A binder for this site on human dual specificity protein phosphatase 26 faces a mixed surface. Exposed leucines and isoleucines of the phosphatase domain lie among lysines and arginines, so covering the greasy side chains means working right beside positive charges.

Target sequence: NHADEVWPGLYLGDQDMANNRRELRRLGITHVLNASHSRWRGTPEAYEGLGIRYLGVEAHDSPAFDMSIHFQTAADFIHRALSQPGGKILVHCAVGVSRSATLVLAYLMLYHHLTLVEAIKKVKDHRGIIPNRGFLRQLLALDRRLRQ

Starting minibinder: MSDKNYTEPEVFLEIGQIYLDSAKNSPKGDNTKDYKDFKKLYNEYKKILEENGDVSDEDYDRFMAAFERFRRLFHQ

Structure prediction before any mutation:
């Protein structure tokens, strides 16, 4: 599937889903978080014409990339979207299994107090996520900070 | 719910299982050398971790290298 609902109102998907205006309207998507945004290529205007709030974060799917710099900002955006009446959010990257999944896992840990393993188990039932090993280490560091 | 502190090896074991399950459901799936190599190391790693509660740095590094090769092929 190009997108899967992994938590009430929260969709995890690929770039094809993000480009599919008809499906975004059909699902009632109100917010989009792009976890593969390029500063030089992103265009939030395409979504503003649809009444969709947009956040882009620049990220590479590499173990060396520090995804943790985006954890709180992404989690806050997801939380704001899901706290609105009728709010639904698509969190995506190119494939929808590593960068975007990492941000969704961080959100579940920050706002719903799941451990990393609990968050992985919840999401994997709906979408086969595969964050790279660097992102998993960063999420585990977050998990340990939240347990202190 | 859970108050257990998971180690990095335990988290990677859980993710490794997700990859193995996904490969079984894929048309190109579980016949590649990288899949077979990873599955073998996954099973050895799981046994060591379950019996001893820990793994050596060398076993961990081998598992992680096999995991990353398999992850990249699965993505492609």
């Amino acid at each position: 599937n190009h997108a899967d609902e992994v938590w009430p109102g929260l969709y995890l998907g690929d770039q094809d889903m993000a480009n599919n205006r008809r499906e975004l309207r059909r699902l009632g998507i109100t917010h989009v978080l792009n976890a593969s945004h390029s500063r030089w290529r992103g265009t939030p205007e395409a979504y503003e014409g649809l009444g969709i709030r947009y956040l882009g974060v620049e990220a590479h799917d590499s173990p060396a990339f520090d995804m943790s710099i985006h954890f709180q900002t992404a989690a806050d955006f997801i939380h704001r979207a899901l706290s609105q009446p009728g709010g639904k959010i698509l969190v995506h990257c190119a494939v929808g299994v590593s960068r975007s999944a990492t941000l969704v896992l961080a959100y579940l840990m920050l706002y719903h107090h799941l451990t990393l393993v609990e968050a992985i188990k919840k999401v994997k039932d709906h979408r086969g996520i595969i964050p790279n090993r660097g992102f998993l280490r960063q999420l585990l560091a977050l998990d340990r900070r939240l347990r202190q | 719910m859970s108050d257990k502190n998971y180690t990095e090896p335990e988290v990677f074991l859980e993710i490794g299982q997700i990859y193995l399950d996904s490969a079984k459901n894929s048309p190109k799936g579980d016949n590649t050398k990288d899949y077979k190599d990873f599955k073998k190391l996954y099973n050895e790693y799981k046994k060591i971790l379950e019996e001893n509660g820990d793994v050596s740095d060398e076993d961990y590094d081998r598992f992680m290298a096999a995991f990353e090769r398999f992850r990249r092929l699965f993505h492609q």

All structures and outcomes here are computed predictions, plausible but untested by experiment. The binder has 76 residues, so higher numbers always belong to the target. Each mutant is built on, and compared with, the best design so far.

## Tyr6 to Leu, Arg71 to Glu, Phe74 to Gln

Together, these swaps are predicted to make the binder hold the target more tightly than the start does. In helix 3, Arg71 pairs with the target's Asp61, whereas Glu71 pairs with Lys124 and lies against Ile129 and Ile130. Gln74 gives up the phenylalanine's contact with Ile130, and Leu6, in the N-terminal loop, keeps a backbone hydrogen bond to Arg144. The new salt bridge is a plausible contributor, though it is not isolated here. All three swaps carry forward.

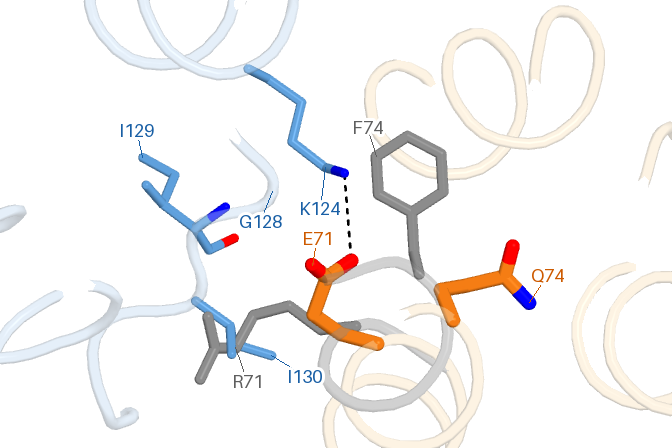
Arg71 to Glu and Phe74 to Gln near target Lys124 and Gly128 to Ile130, with the old binder laid onto the new pose (old side chains gray, new orange, target residues blue). In every panel, a dashed line is a polar contact in that particular model; a bond that most other predictions lack is treated as absent in the text.

## Phe12 to Ile

Predicted binding deteriorates after this swap. Both side chains reach from helix 1 to the target's Leu136, so the local contacts say little about why. A shorter, beta-branched residue may fill the space less well, and hydrogen bonds from binder Leu6 and His75 also disappear. Phe12 stays.

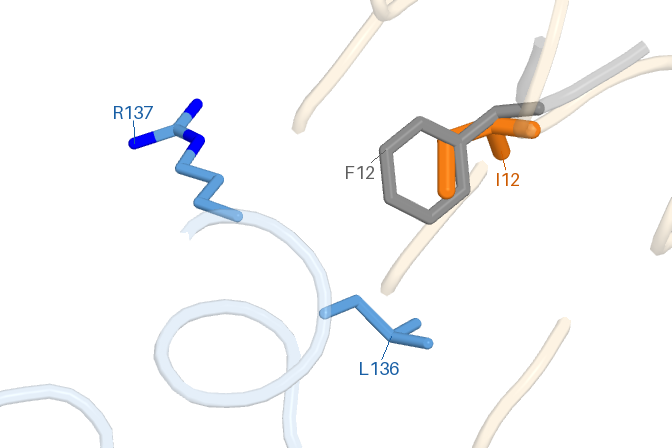
Phe12 to Ile beside target Leu136 and Arg137.

## Tyr19 to Leu, Met64 to Tyr, His75 to Tyr

Relative to the best design so far, this trio is predicted to give an equivalent binder. Leu19 loses the tyrosine's contacts with Lys124 and Ile129. In a shifted pose, Tyr64 hydrogen bonds to the target backbone at Ile130 and Pro131, and Tyr75 does so at Lys124. Gains on helix 3 may offset losses on helix 1. None is kept.

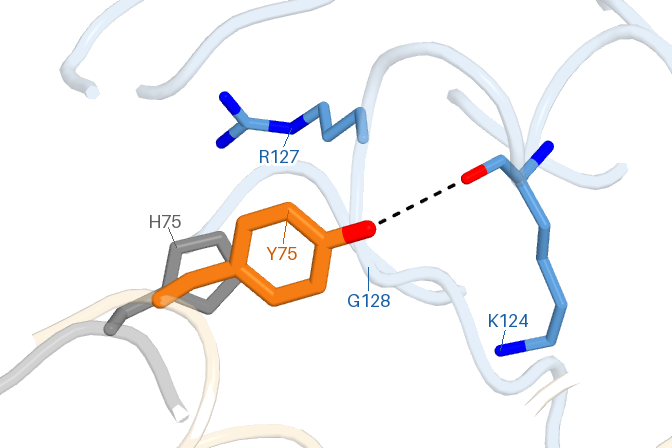
His75 to Tyr near target Lys124, Arg127 and Gly128, with the old binder laid onto the new pose.

## Lys4 to Tyr, Ser22 to Ala, Met64 to Glu

This combination seems to hurt in the model. Position 4 only grazes Arg147 either way, Ala22 draws back from Lys124, and Glu64 trades packing against Arg133 for a hydrogen bond to its backbone. Lost packing could be the cost, but the pose also moves and no single swap can be blamed. The mutant is dropped.

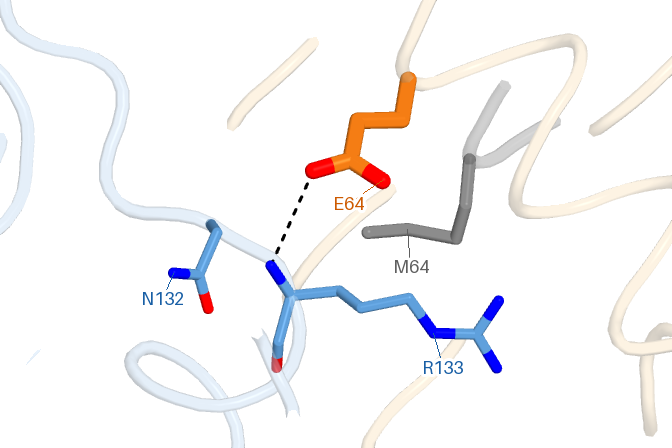
Met64 to Glu beside target Asn132 and Arg133.

## Met1 to Glu, Ile18 to Glu, Ser22 to Glu

This mutant is expected to bind about as tightly as the best design so far. Glu18 keeps the isoleucine's packing against Lys121 and adds a salt bridge to it. However, Glu22 leaves Lys124, Glu1 finds no partner, and binder Tyr19 loses Ile129 as the pose shifts. Extra negative charge does not automatically pay on a basic surface, and the swaps are set aside.

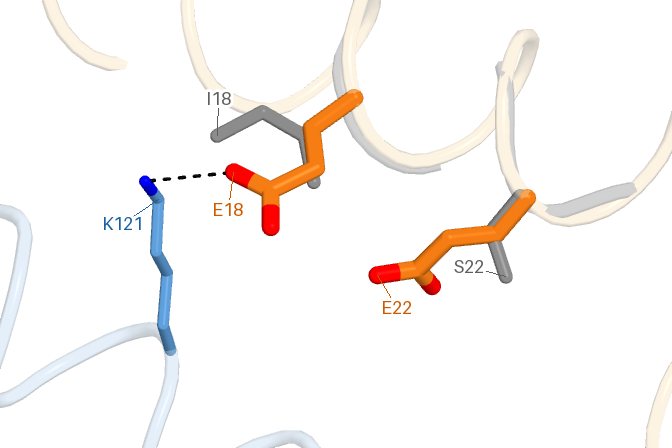
Ile18 to Glu and Ser22 to Glu with target Lys121, the old binder laid onto the new pose.

## Met1 to Gln, Phe12 to Leu, Glu14 to Arg

Computed binding remains comparable after these swaps. Leu12 only brushes Leu136, where the phenylalanine sits firmly, while Arg14 settles against Val117 and Gln1 stays free. One helix 1 contact may be compensating for another. Nothing carries forward.

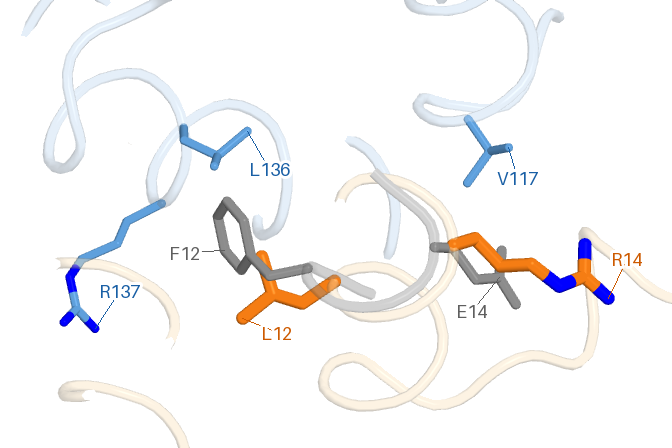
Phe12 to Leu and Glu14 to Arg near target Val117, Leu136 and Arg137.

## Asp3 to Gln, Asp61 to Tyr, Glu71 to Asp

These swaps are expected to make a poorer binder. Gln3 loses the salt bridge to Arg147, and Tyr61 removes an acid from the vicinity of Arg133. Asp71 still pairs with Lys124 but, being one methylene shorter, no longer lies against Ile129 and Ile130. Any of these losses could matter, and all three swaps are discarded.

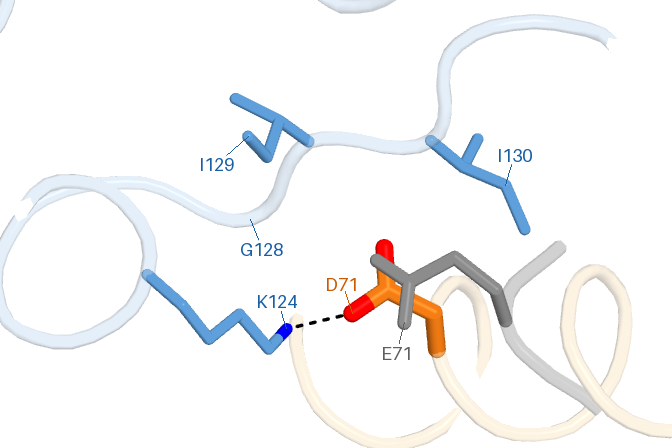
Glu71 to Asp near target Lys124, Gly128, Ile129 and Ile130.

## Met1 to Gln, Lys4 to Glu, Phe12 to Leu

This set seems to weaken predicted binding. Glu4 gains packing and a backbone hydrogen bond with Arg147, but Leu12 again hardly reaches Leu136. Gln1 and Leu12 are tolerated alongside Arg14, so either Glu4 carries a cost or Arg14 masks one in that earlier mutant. The set is not kept.

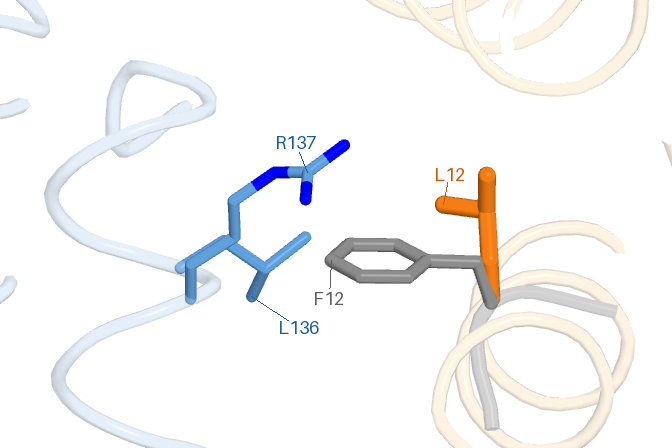
Phe12 to Leu beside target Leu136 and Arg137.

## Leu6 to Tyr

Taken alone, this reversion may well leave predicted binding as tight as before. Either residue hydrogen bonds to Arg144 through its backbone, which needs no particular side chain. That suggests the first mutant's gain comes from position 71, position 74 or both. Leu6 stays.

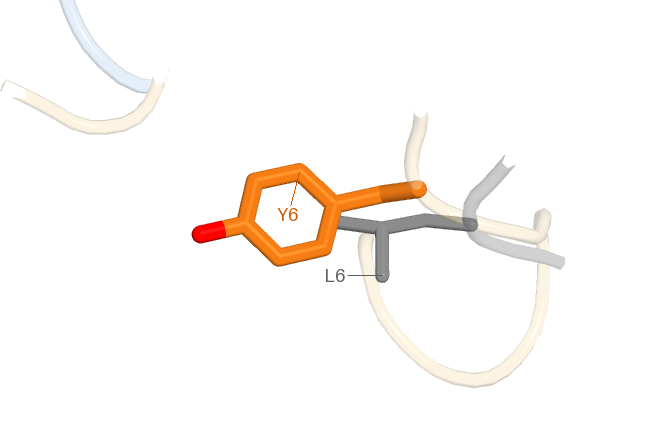
Leu6 to Tyr, with no target residue close enough to draw.

## Glu14 to Ala

Modelled binding stays comparable with this swap. The glutamate only skims Val117, and the alanine's methyl group rests against it, while binder Tyr19 loses its hold on Ile129. The acid at this helix 1 position appears dispensable, but with no gain, Glu14 remains.

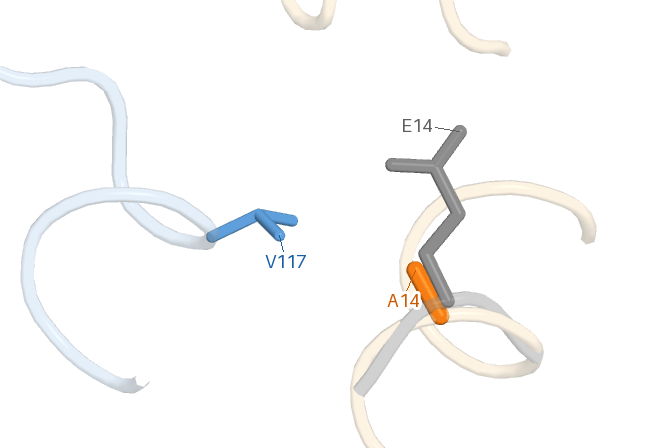
Glu14 to Ala beside target Val117.

## Val11 to Leu

Relative to the best design so far, this swap gives a better predicted binder. Val11 touches Leu140, while the longer leucine spans both Leu116 and Leu140. The pose adjusts, bringing binder Ile15 onto Leu136 and Glu8 into a salt bridge with Arg133. Fuller burial of the hydrophobic patch is the likely reason, perhaps aided by leucine's greater liking for helices. Leu11 carries forward.

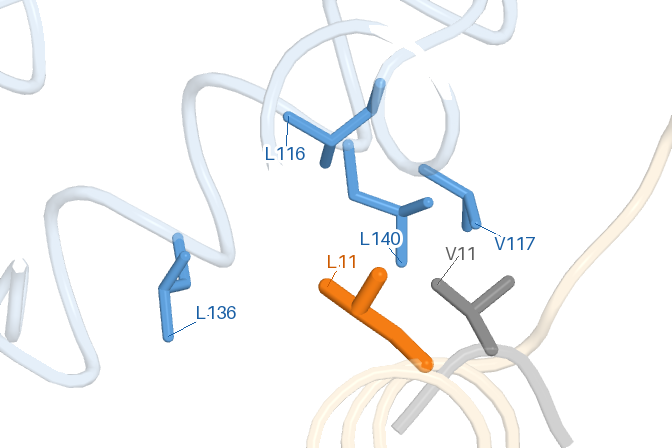
Val11 to Leu among target Leu116, Val117, Leu136 and Leu140.

## Leu6 to Ile

The change seems to hurt in the model. The backbone hydrogen bond to Arg144 survives, so this residue's own contacts do not explain the result. Unlike leucine and tyrosine, isoleucine branches next to the backbone, which might constrain the loop. Leu6 is retained.

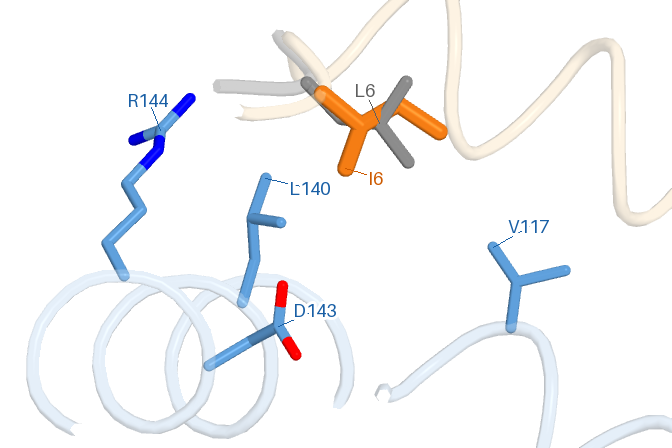
Leu6 to Ile near target Val117, Leu140, Asp143 and Arg144.

## Glu71 to Asn

This mutant is predicted to bind less tightly than the best design so far. The short, neutral asparagine hydrogen bonds to the backbone of Gly128, but gives up the Lys124 salt bridge and the packing against Ile130. Glutamate probably suits this spot by supplying both charge and reach, and it stays.

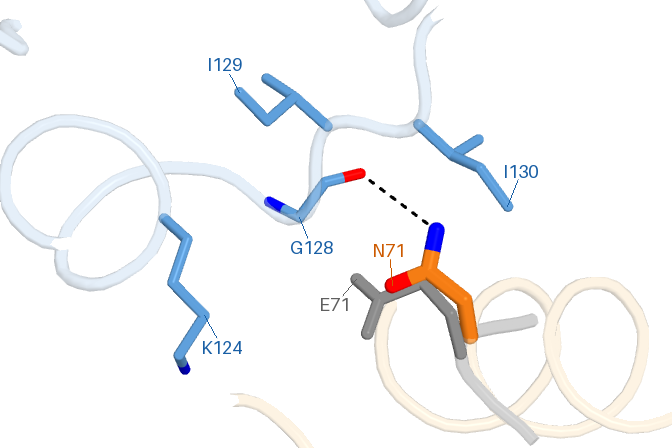
Glu71 to Asn near target Lys124, Gly128, Ile129 and Ile130.

## Met64 to Phe

Predicted binding improves after this swap. In the current design, the methionine makes only glancing contact with Ile130 and Pro131. The phenylalanine lies against Asn132, Arg133 and Leu136, where a target loop runs into a helix. A broad, rigid ring probably covers that junction better than a flexible chain can. Phe64 carries forward.

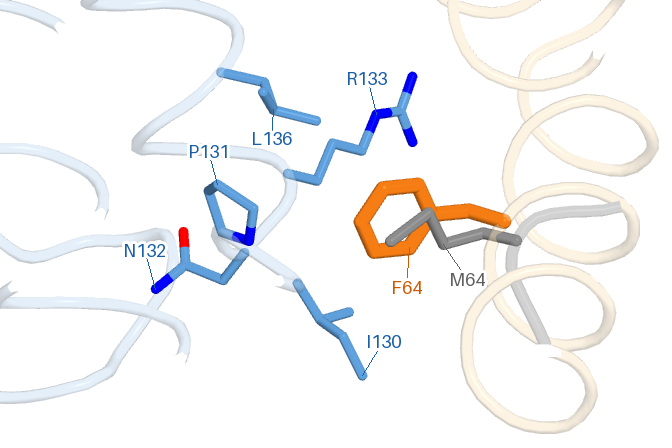
Met64 to Phe beside target Ile130, Pro131, Asn132, Arg133 and Leu136.

## Asp3 to Glu

This swap is expected to yield an equivalent binder. Asp3, in the N-terminal loop, now only grazes Arg147, and the longer glutamate finds no lasting partner. There appears to be little at stake here, and Asp3 stays.

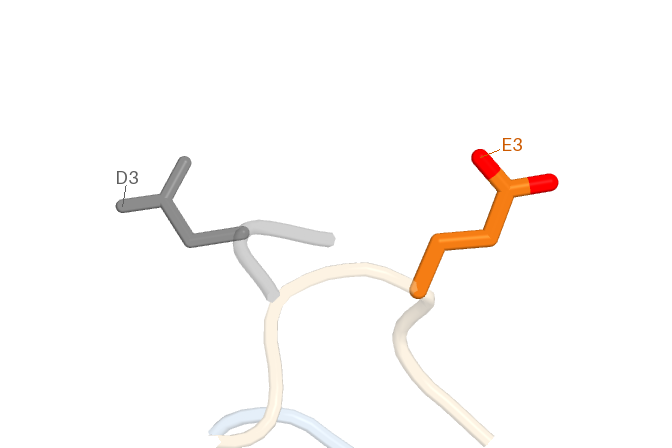
Asp3 to Glu, with the old binder laid onto the new pose and no target residue close enough to draw.

## Asn5 to Tyr

The change seems to do nothing for predicted binding. Asn5 has no steady contact, while the tyrosine lies along Arg144 and Arg147 and hydrogen bonds to the latter's backbone. Polar contacts from binder Ser22 and Asp57 are lost, which may cancel the gain. Asn5 remains.

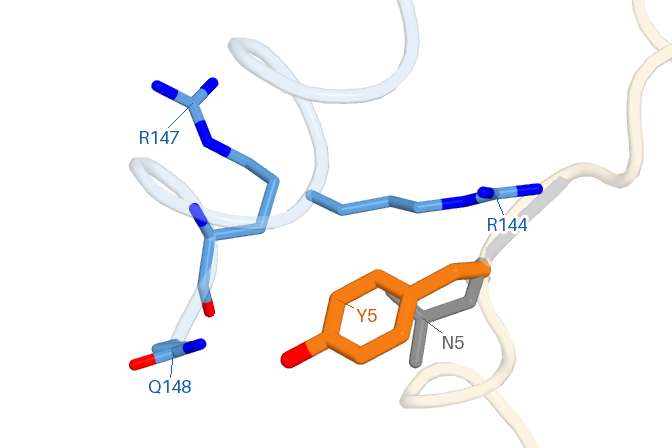
Asn5 to Tyr near target Arg144, Arg147 and Gln148.

## Tyr60 to Asp

Taken alone, this swap is expected to loosen the binder's hold on the target. Tyr60, in helix 3, rests against Arg133, whereas the aspartate pairs with Arg137. Arg133 also loses its salt bridges to binder Glu8 and Asp57. The new ion pair apparently cannot replace the network around that arginine, so Tyr60 stays.

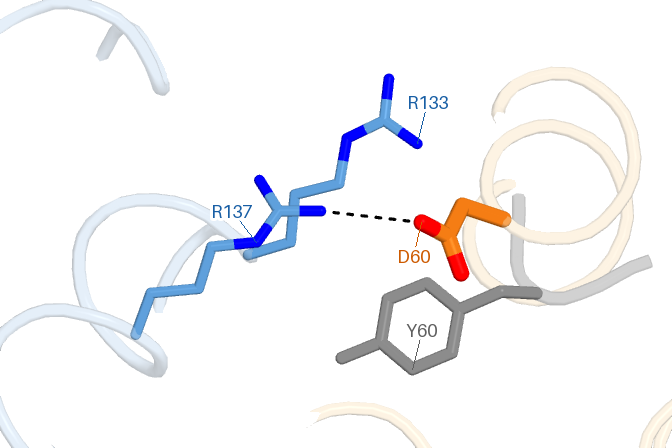
Tyr60 to Asp with target Arg133 and Arg137.

## Glu8 to Ile

Computed binding deteriorates sharply after this swap. Glu8, in helix 1, bridges Arg133 and Arg137. Isoleucine can lie against Arg137 and Leu140 but cannot balance any charge, and binder Phe64 also loses contact with Arg133 and Leu136. The glutamate probably helps organize this whole corner of the interface, and it is retained.

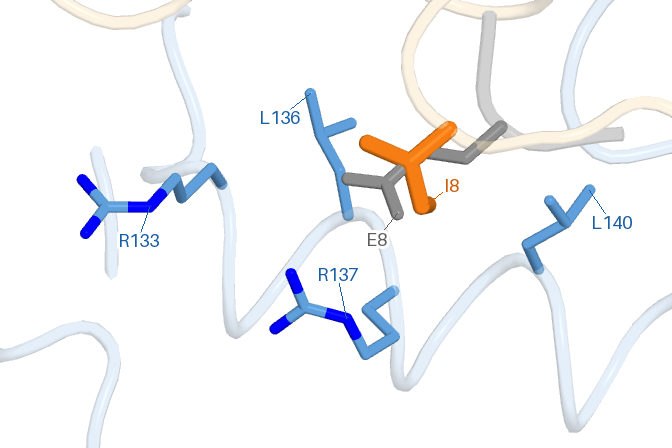
Glu8 to Ile near target Arg133, Leu136, Arg137 and Leu140.

## What the predictions favor

The best design overall carries Tyr6 to Leu, Val11 to Leu, Met64 to Phe, Arg71 to Glu and Phe74 to Gln. It is predicted to bind far better than the start, and its interface is modelled with confidence.

Final sequence: MSDKNLTEPELFLEIGQIYLDSAKNSPKGDNTKDYKDFKKLYNEYKKILEENGDVSDEDYDRFFAAFERFERLQHQ

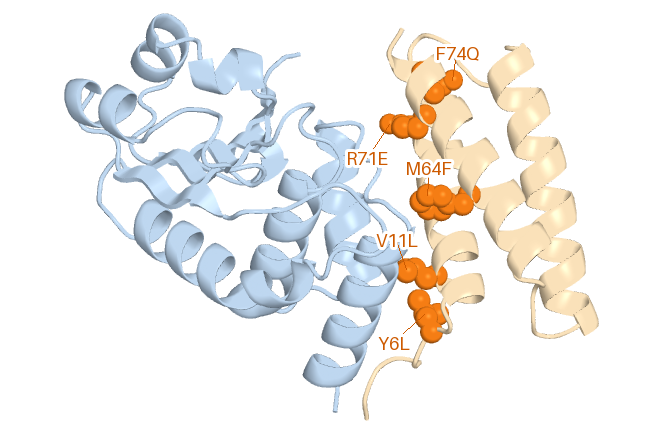
The whole final complex, with the target pale blue, the binder pale orange and side chains that differ from the start as orange spheres.

The predictions favor a well-filled hydrophobic center. On binder helix 1, that means leucine at 11 to span the target's Leu116 and Leu140, with Phe12 and Ile15 against Leu136. On helix 3, it means aromatic rings at 60 and 64 around the target's Arg133.

They also favor acids placed to meet specific charges. Binder Glu8, between Arg133 and Arg137, is the costliest residue to replace among those tried. Glu71 reaches Lys124 while still lying against Ile130. Binder positions 5 and 14 look more forgiving, position 3 accepts either acid, and position 6 takes leucine or tyrosine.

The swaps to avoid are those that remove the charge at 8 or 71, put isoleucine at 6 or 12, or trade the ring at 60 for a short acid. Extra contacts or acids at the rim bring no predicted gain in these mutants, so the preference is for better packing in the center with the key salt bridges left intact.